# A nanobody against a Caenorhabditis remanei F-box associated domain-containing protein

The binder covers a stretch of the target's strands and their adjoining loops, where hydrophobic side chains lie among acidic and basic ones. All structures and effects on binding described here are inferred by computation, not seen in experiments.

Target sequence: MLFDLQLEFEKLTISLNSKSDKFLFNQISNKFGLVEDLRISPSWHPGFSPVFTSWPQKIIIMNSAWFTLESLLACPCTRIKLGCSPLGDKDVDEILQKWKAGGFPYLEYLFVEGESISNRWNRWMVIQTDDVSKKATIHTDYKRIEISVTPFD

Starting nanobody: QVQLVESGGGSVQAGGSLRLSCAASGVSNIFDRMGWFRQAPGKQREFVAAIYSDGVTTYYADSVKGRFTITRDNAKNTMYLQMDSLKPEDTAVYYCNAYDLSSWEPVEDYWGQGTQVTVSS

Folding the sequences together gives this model.
Amino acid sequence: MLFDLQLEFEKLTISLNSKSDKFLFNQISNKFGLVEDLRISPSWHPGFSPVFTSWPQKIIIMNSAWFTLESLLACPCTRIKLGCSPLGDKDVDEILQKWKAGGFPYLEYLFVEGESISNRWNRWMVIQTDDVSKKATIHTDYKRIEISVTPFD
Amino acid sequence: QVQLVESGGGSVQAGGSLRLSCAASGVSNIFDRMGWFRQAPGKQREFVAAIYSDGVTTYYADSVKGRFTITRDNAKNTMYLQMDSLKPEDTAVYYCNAYDLSSWEPVEDYWGQGTQVTVSS
Repeated sequence: MLFDLQLEFEKLTISLNSKSDKFLFNQISNKFGLVEDLRISPSWHPGFSPVFTSWPQKIIIMNSAWFTLESLLACPCTRIKLGCSPLGDKDVDEILQKWKAGGFPYLEYLFVEGESISNRWNRWMVIQTDDVSKKATIHTDYKRIEISVTPFD
Repeated sequence: QVQLVESGGGSVQAGGSLRLSCAASGVSNIFDRMGWFRQAPGKQREFVAAIYSDGVTTYYADSVKGRFTITRDNAKNTMYLQMDSLKPEDTAVYYCNAYDLSSWEPVEDYWGQGTQVTVSS
């Protein structure tokens, strides 16, 4: 990679499956604010626990076994996709309760899939913020929850 | 148009083996996640196994761990399920499933038509 750290990236894909990948992540994690779309590939080394010091606009983590509820609660991204997540129904409920109370003001879309998500085949629900300024459509299916936010109008 | 086509189903005695295949077509990329689900008569569809595009990140339902092995060949856009030590309880229609996480659009699932696996005692 020959990019200067002063370069802005529209889209960045990284892997976390080697020692050099861990080094690269640590070198650039404070620059993720310059990234519109961050995609983290499904390979992941169990001994690596990445910590975000800045955030992109949109994030996809294909294997998110290391991505905690604490990280998700701190994530200001507009679109978030978490595959292979350790999160369960209680964790997602906590996110939704915070959203209803006006948290996550920029959230447009959240997808979470993982073994701890209950199976609720092809169910659709609509919820709204407490101030009735936004609604969200929740779609549940096998071990996954998908939340799409739209303003009322 | 995207198509997922299962093959390899059939009848086998308990303790036997079968190998299922799922070939994907009509898509320019490989899927980020492919998987197998199954549905026995009168029961809900249940998860069996999944494999990610890296070819090594896998998940298995507890009921099949140690007996089933999921693999994929990204060059052929094909996924496989090796089913060993089959039990009558494994009798079901097996469905191939795939989706792509890399799009910023909501996730869209694709499903095959299913292939029957029958395990007799």

Numbering is sequential along each chain, not by an antibody scheme. Mutations are always in the binder, and each trial starts from the baseline, the best design so far.

## CDR3 and the target's strands

Q: Trial 1 changes R to L at position 33 (CDR1) and E to R at position 105 (CDR3). What happens?

A: The design ranks far worse. In the baseline, R33 forms a salt bridge with target E113, and the E105 backbone hydrogen-bonds to target K81. The variant cannot be placed reliably, leaving the cause open.

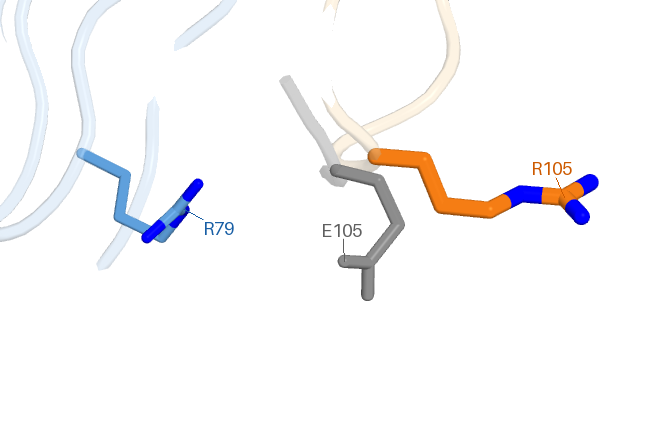
E to R at position 105 near target R79, with the old side chain gray, the new orange and the target blue. The close-ups each come from a single predicted structure, whose polar contacts are dashed; the text goes by what most predictions agree on, which may be fewer bonds.

Q: What about trial 2: R to L at position 33, L to V at 101, S to T at 102 and D to S at 109?

A: Binding is far less likely, by the model, and no dependable pose emerges. Baseline L101 rests against target M62 and F111, which shorter valine might struggle to reach.

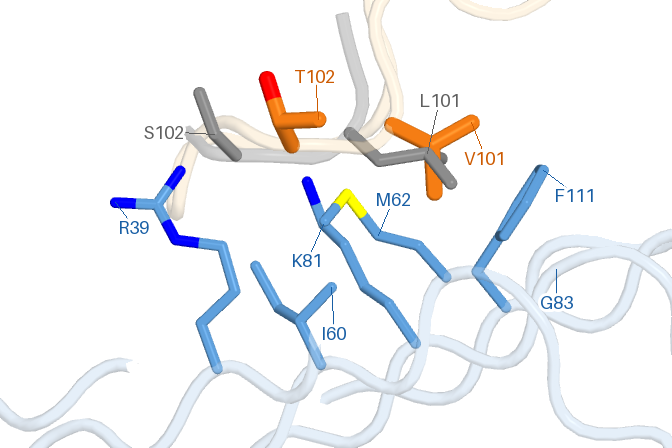
L to V at position 101 and S to T at 102, near target R39, M62 and F111.

Q: How does trial 3 fare, with S to G at position 102 and V to I at 107?

A: It ranks better and becomes the baseline. Binder G102 only grazes target R39, where serine packed. Binder I107 keeps target F111 and a backbone bond to E146, trading target K81 and Y109 contacts for packing against E146. Added flexibility or hydrophobic bulk could explain the gain.

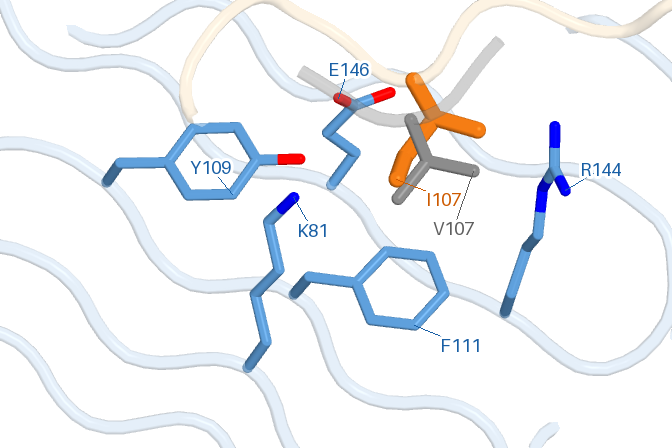
V to I at position 107, near target F111 and E146.

Q: Trial 4 combines L to Y at position 101, G to N at 102, E to R at 105 and D to S at 109. What follows?

A: A weaker binder is expected. Binder Y101 and N102 gain hydrogen bonds to target E113 and R39, respectively. Reduced packing at 101 and the lost salt bridge from 109 to target R144 may outweigh them.

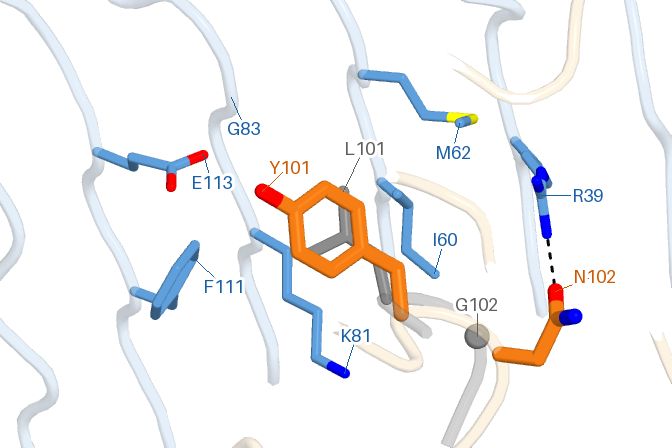
L to Y at position 101 and G to N at 102, near target R39 and E113.

## Around target F111 and R144

Q: What comes of trial 5, T to Q at position 57 (CDR2) and Y to K at 99 (CDR3)?

A: It ranks far worse. Binder Q57 reaches target C84, but position 99 loses its packing with target F111 and hydrogen bond to E113. Lysine also sits near target R144, suggesting repulsion.

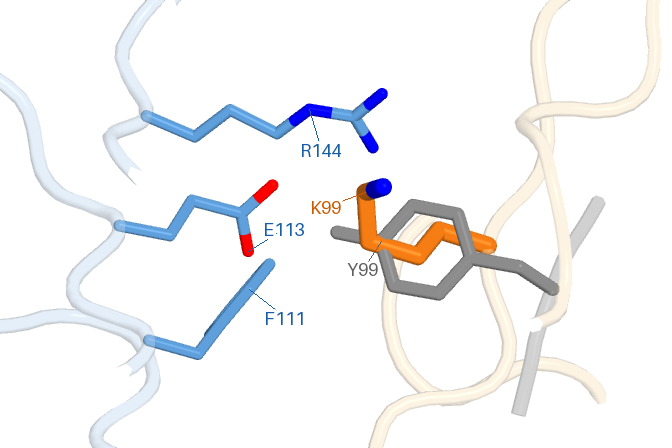
Y to K at position 99, near target F111, E113 and R144.

Q: And trial 6: R to M at position 33, Y to K at 59, L to G at 101 and S to T at 103?

A: The model makes binding far less likely and finds no convincing pose. Glycine removes the side chain covering target I60, M62, K81 and F111, one plausible cost among several.

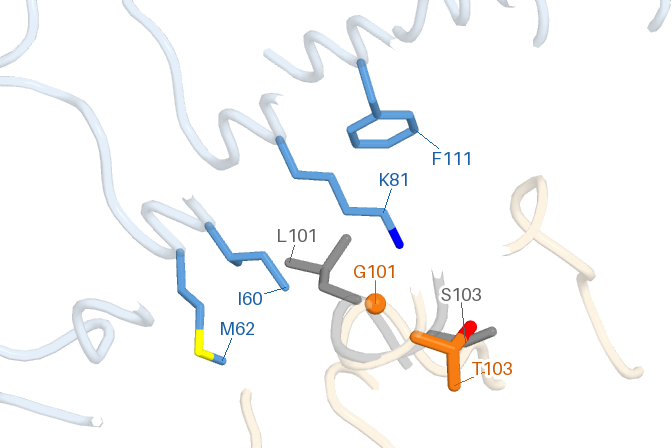
L to G at position 101 and S to T at 103, near target I60, M62, K81 and F111.

Q: What does I to R at position 107 do in trial 7?

A: It ranks worse. Isoleucine lies against target F111 and E146, whereas arginine holds no lasting contact. The site seems to prefer a hydrophobic group despite the nearby acid.

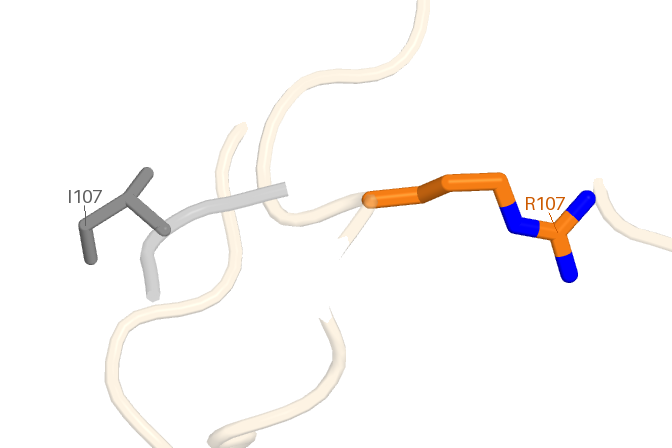
I to R at position 107, with the old binder overlaid on the new pose.

Q: Trial 8 pairs W to Q at position 104 with D to W at 109. What results?

A: The ranking is about the same. Binder Q104 gives up broad packing around target I60, while E105 gains a salt bridge to target R79. Binder W109 replaces a salt bridge with packing against target Y142 and R144. These exchanges may cancel.

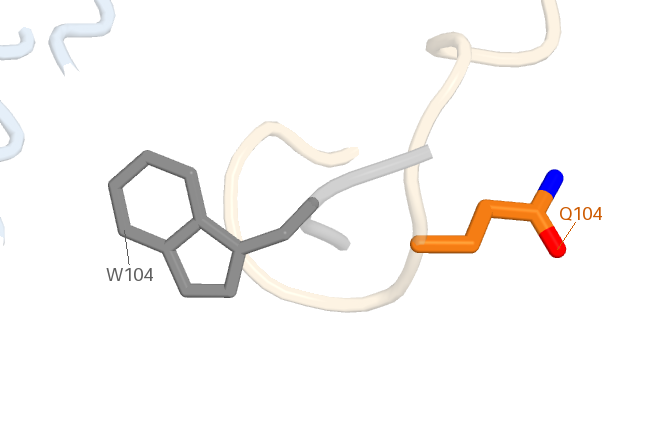
W to Q at position 104, with the old binder overlaid on the new pose.

Q: How about D to K at position 109, in trial 9?

A: This is expected to be a weaker binder. The salt bridge to target R144 gives way to neighboring positive charges, which probably repel, and binder I107 loses its hold on target E146.

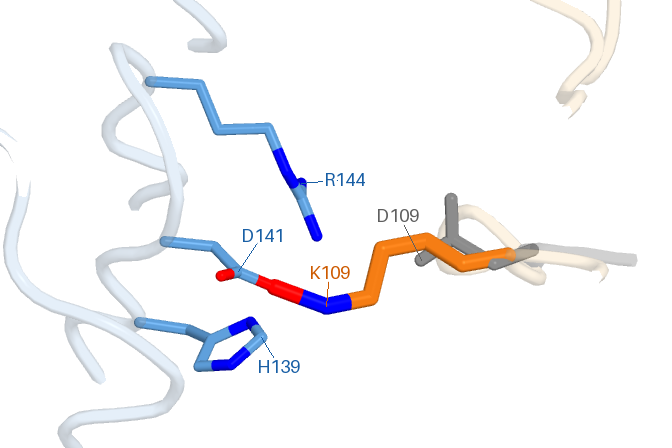
D to K at position 109, near target H139, D141 and R144.

Q: Where does trial 10 land, with G to V at position 102 and P to V at 106?

A: It ranks far worse, without a trustworthy pose. Both original residues only brush the target, so contacts offer little explanation. Glycine and proline may help shape the loop.

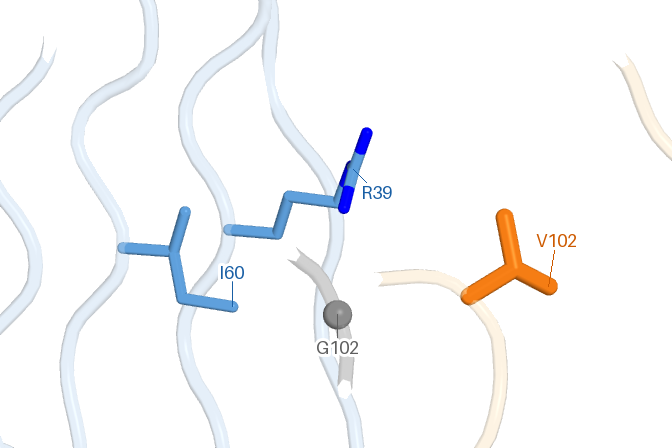
G to V at position 102, overlaid on the earlier pose near target R39 and I60.

## The CDRs from target E113 to K58

Q: Trial 11 changes D to Q at position 32, in CDR1. What is the effect?

A: A stronger binder is expected, and it becomes the baseline. Position 32 exchanges a salt bridge with target R39 for hydrogen bonds to target E113 and the M62 backbone. A longer, neutral amide plausibly suits that acidic neighbor. Binder R33 switches from target E113 to the backbone of target Y142.

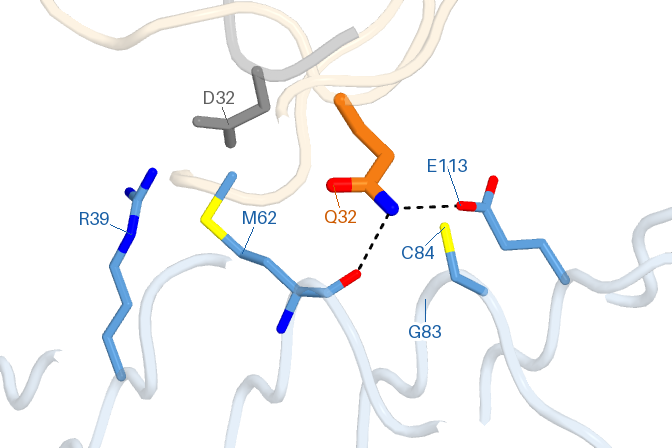
D to Q at position 32, near target R39, M62 and E113.

Q: What happens in trial 12, with R to P at position 33, Y to W at 59, Y to F at 99 and D to E at 109?

A: It ranks far worse. Binder W59 packs more widely and E109 keeps the salt bridge. However, positions 32 and 99 lose hydrogen bonds to target E113, and 33 loses its bond to target Y142, perhaps a greater cost.

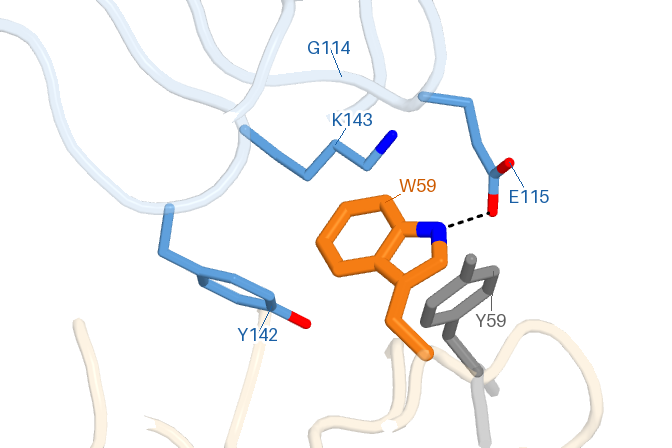
Y to W at position 59, near target E115, Y142 and K143.

Q: And trial 13: Q to D at position 32, L to F at 101, S to D at 103 and I to V at 107?

A: Binding is far less likely, by the model. Binder F101 covers more surface, but D32 has no stable partner and V107 loses target E146. Reversing earlier mutations may contribute.

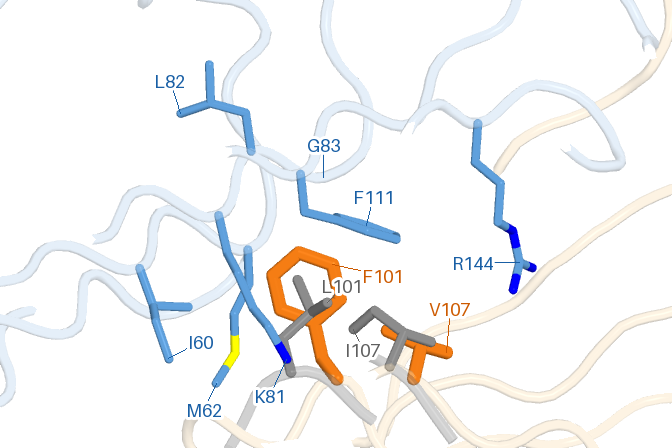
L to F at position 101 and I to V at 107, near target M62, K81 and F111.

Q: What does W to Y at position 104 do alone, in trial 14?

A: The ranking hardly moves, so the baseline stays. Tyrosine sheds tryptophan's packing around target K58 and I60 but forms a backbone bond to target K81. A new salt bridge from binder E105 to target R79 may compensate.

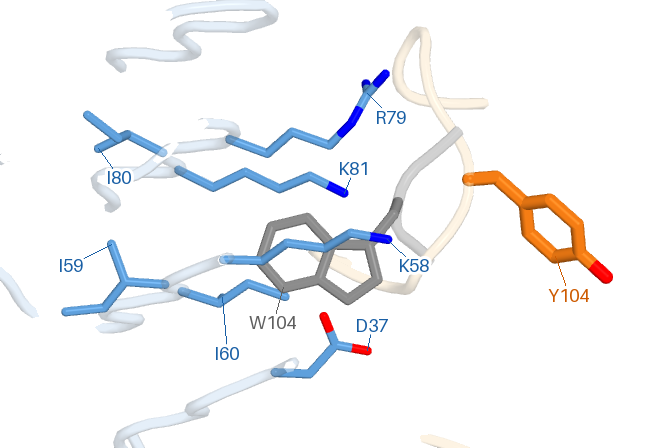
W to Y at position 104, near target K58, I60, R79 and K81.

Q: How does trial 15 fare, with Y to F at positions 52 and 59, L to D at 101 and I to A at 107?

A: A far weaker binder is expected, and its placement is uncertain. Baseline L101 and I107 both touch target F111, so adding charge and removing bulk there probably hurts.

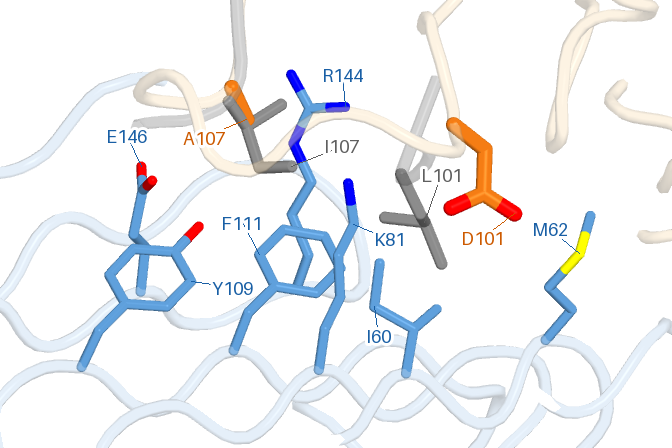
L to D at position 101 and I to A at 107, near target I60, F111 and E146.

Q: Trial 16 brings Q to K at position 32, Y to F at 52, S to W at 53 and G to S at 102. What follows?

A: It ranks far worse. Binder K32 forms a salt bridge with target E113 but loses the bond to the target M62 backbone, and binder L101 leaves target I60. These modest changes do not readily explain the drop.

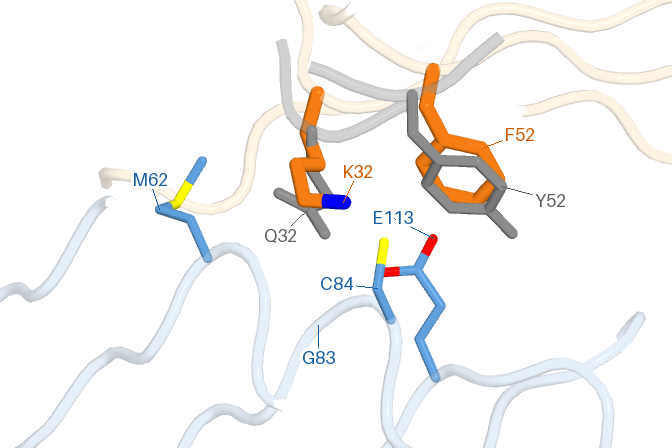
Q to K at position 32 and Y to F at 52, near target M62, C84 and E113.

Q: What about trial 17: S to W at position 53, V to R at 56, S to D at 103 and W to Y at 104?

A: It is more likely to bind, by the model, and becomes the baseline. Binder W53 settles against target P42 and N63, while R56 finds no steady partner. Binder Y104 loses tryptophan's packing, but D103 and E105 gain salt bridges to target K58. Charge pairing may help, though no single mutation can be credited.

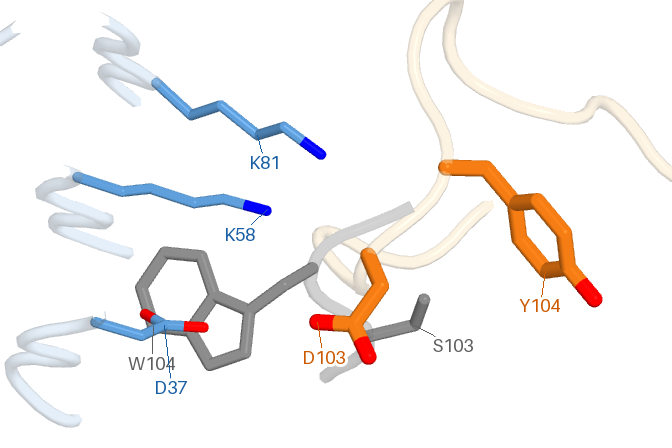
W to Y at position 104 and S to D at 103, near target D37, K58 and K81, with the old binder overlaid on the new pose.

Q: What comes of trial 18: Q to N at position 32, W to S at 53, E to R at 105 and P to Y at 106?

A: It ranks far worse, and the pose shifts. Binder N32 loses target E113, S53 loses target P42 and N63, and R105 forfeits salt bridges to target K58 and R79. Any of these could matter.

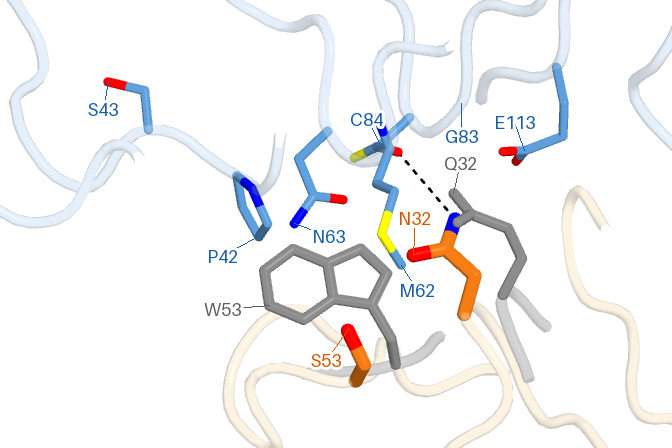
Q to N at position 32 and W to S at 53, near target P42, N63 and E113.

## The whole interface

The best design comes from trial 17 and also carries the mutations of trials 3 and 11. It ranks far better than the start, with moderate confidence in its predicted interface.

Final sequence: QVQLVESGGGSVQAGGSLRLSCAASGVSNIFQRMGWFRQAPGKQREFVAAIYWDGRTTYYADSVKGRFTITRDNAKNTMYLQMDSLKPEDTAVYYCNAYDLGDYEPIEDYWGQGTQVTVSS

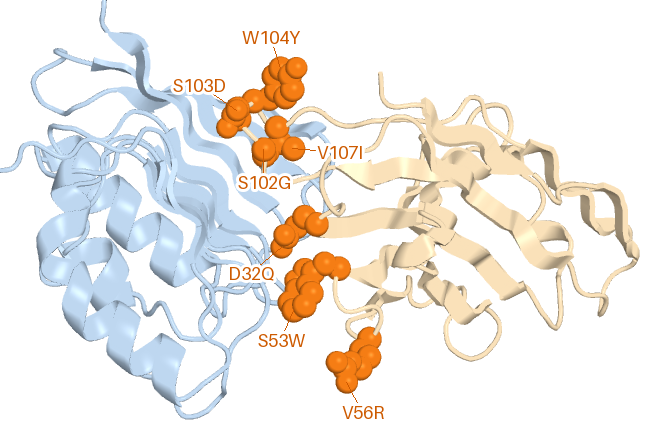
The final complex, target pale blue and binder pale orange, with side chains that differ from the start as orange spheres.

The predictions favor hydrophobic binder residues L101 and I107 around target F111, with binder Q32 and Y99 hydrogen-bonding to target E113. Acids at binder positions 103, 105 and 109 complement the target's basic K58, R79 and R144, and binder W53 adds loop packing, although the support for D103 and W53 comes from a combined trial. Position 104 tolerates tyrosine in place of tryptophan.

The predictions disfavor positive charge at binder positions 107 and 109 and, less certainly, at 99 and 105. Every variant replacing binder R33 ranks far worse, always alongside other mutations, so keeping arginine there is the cautious choice.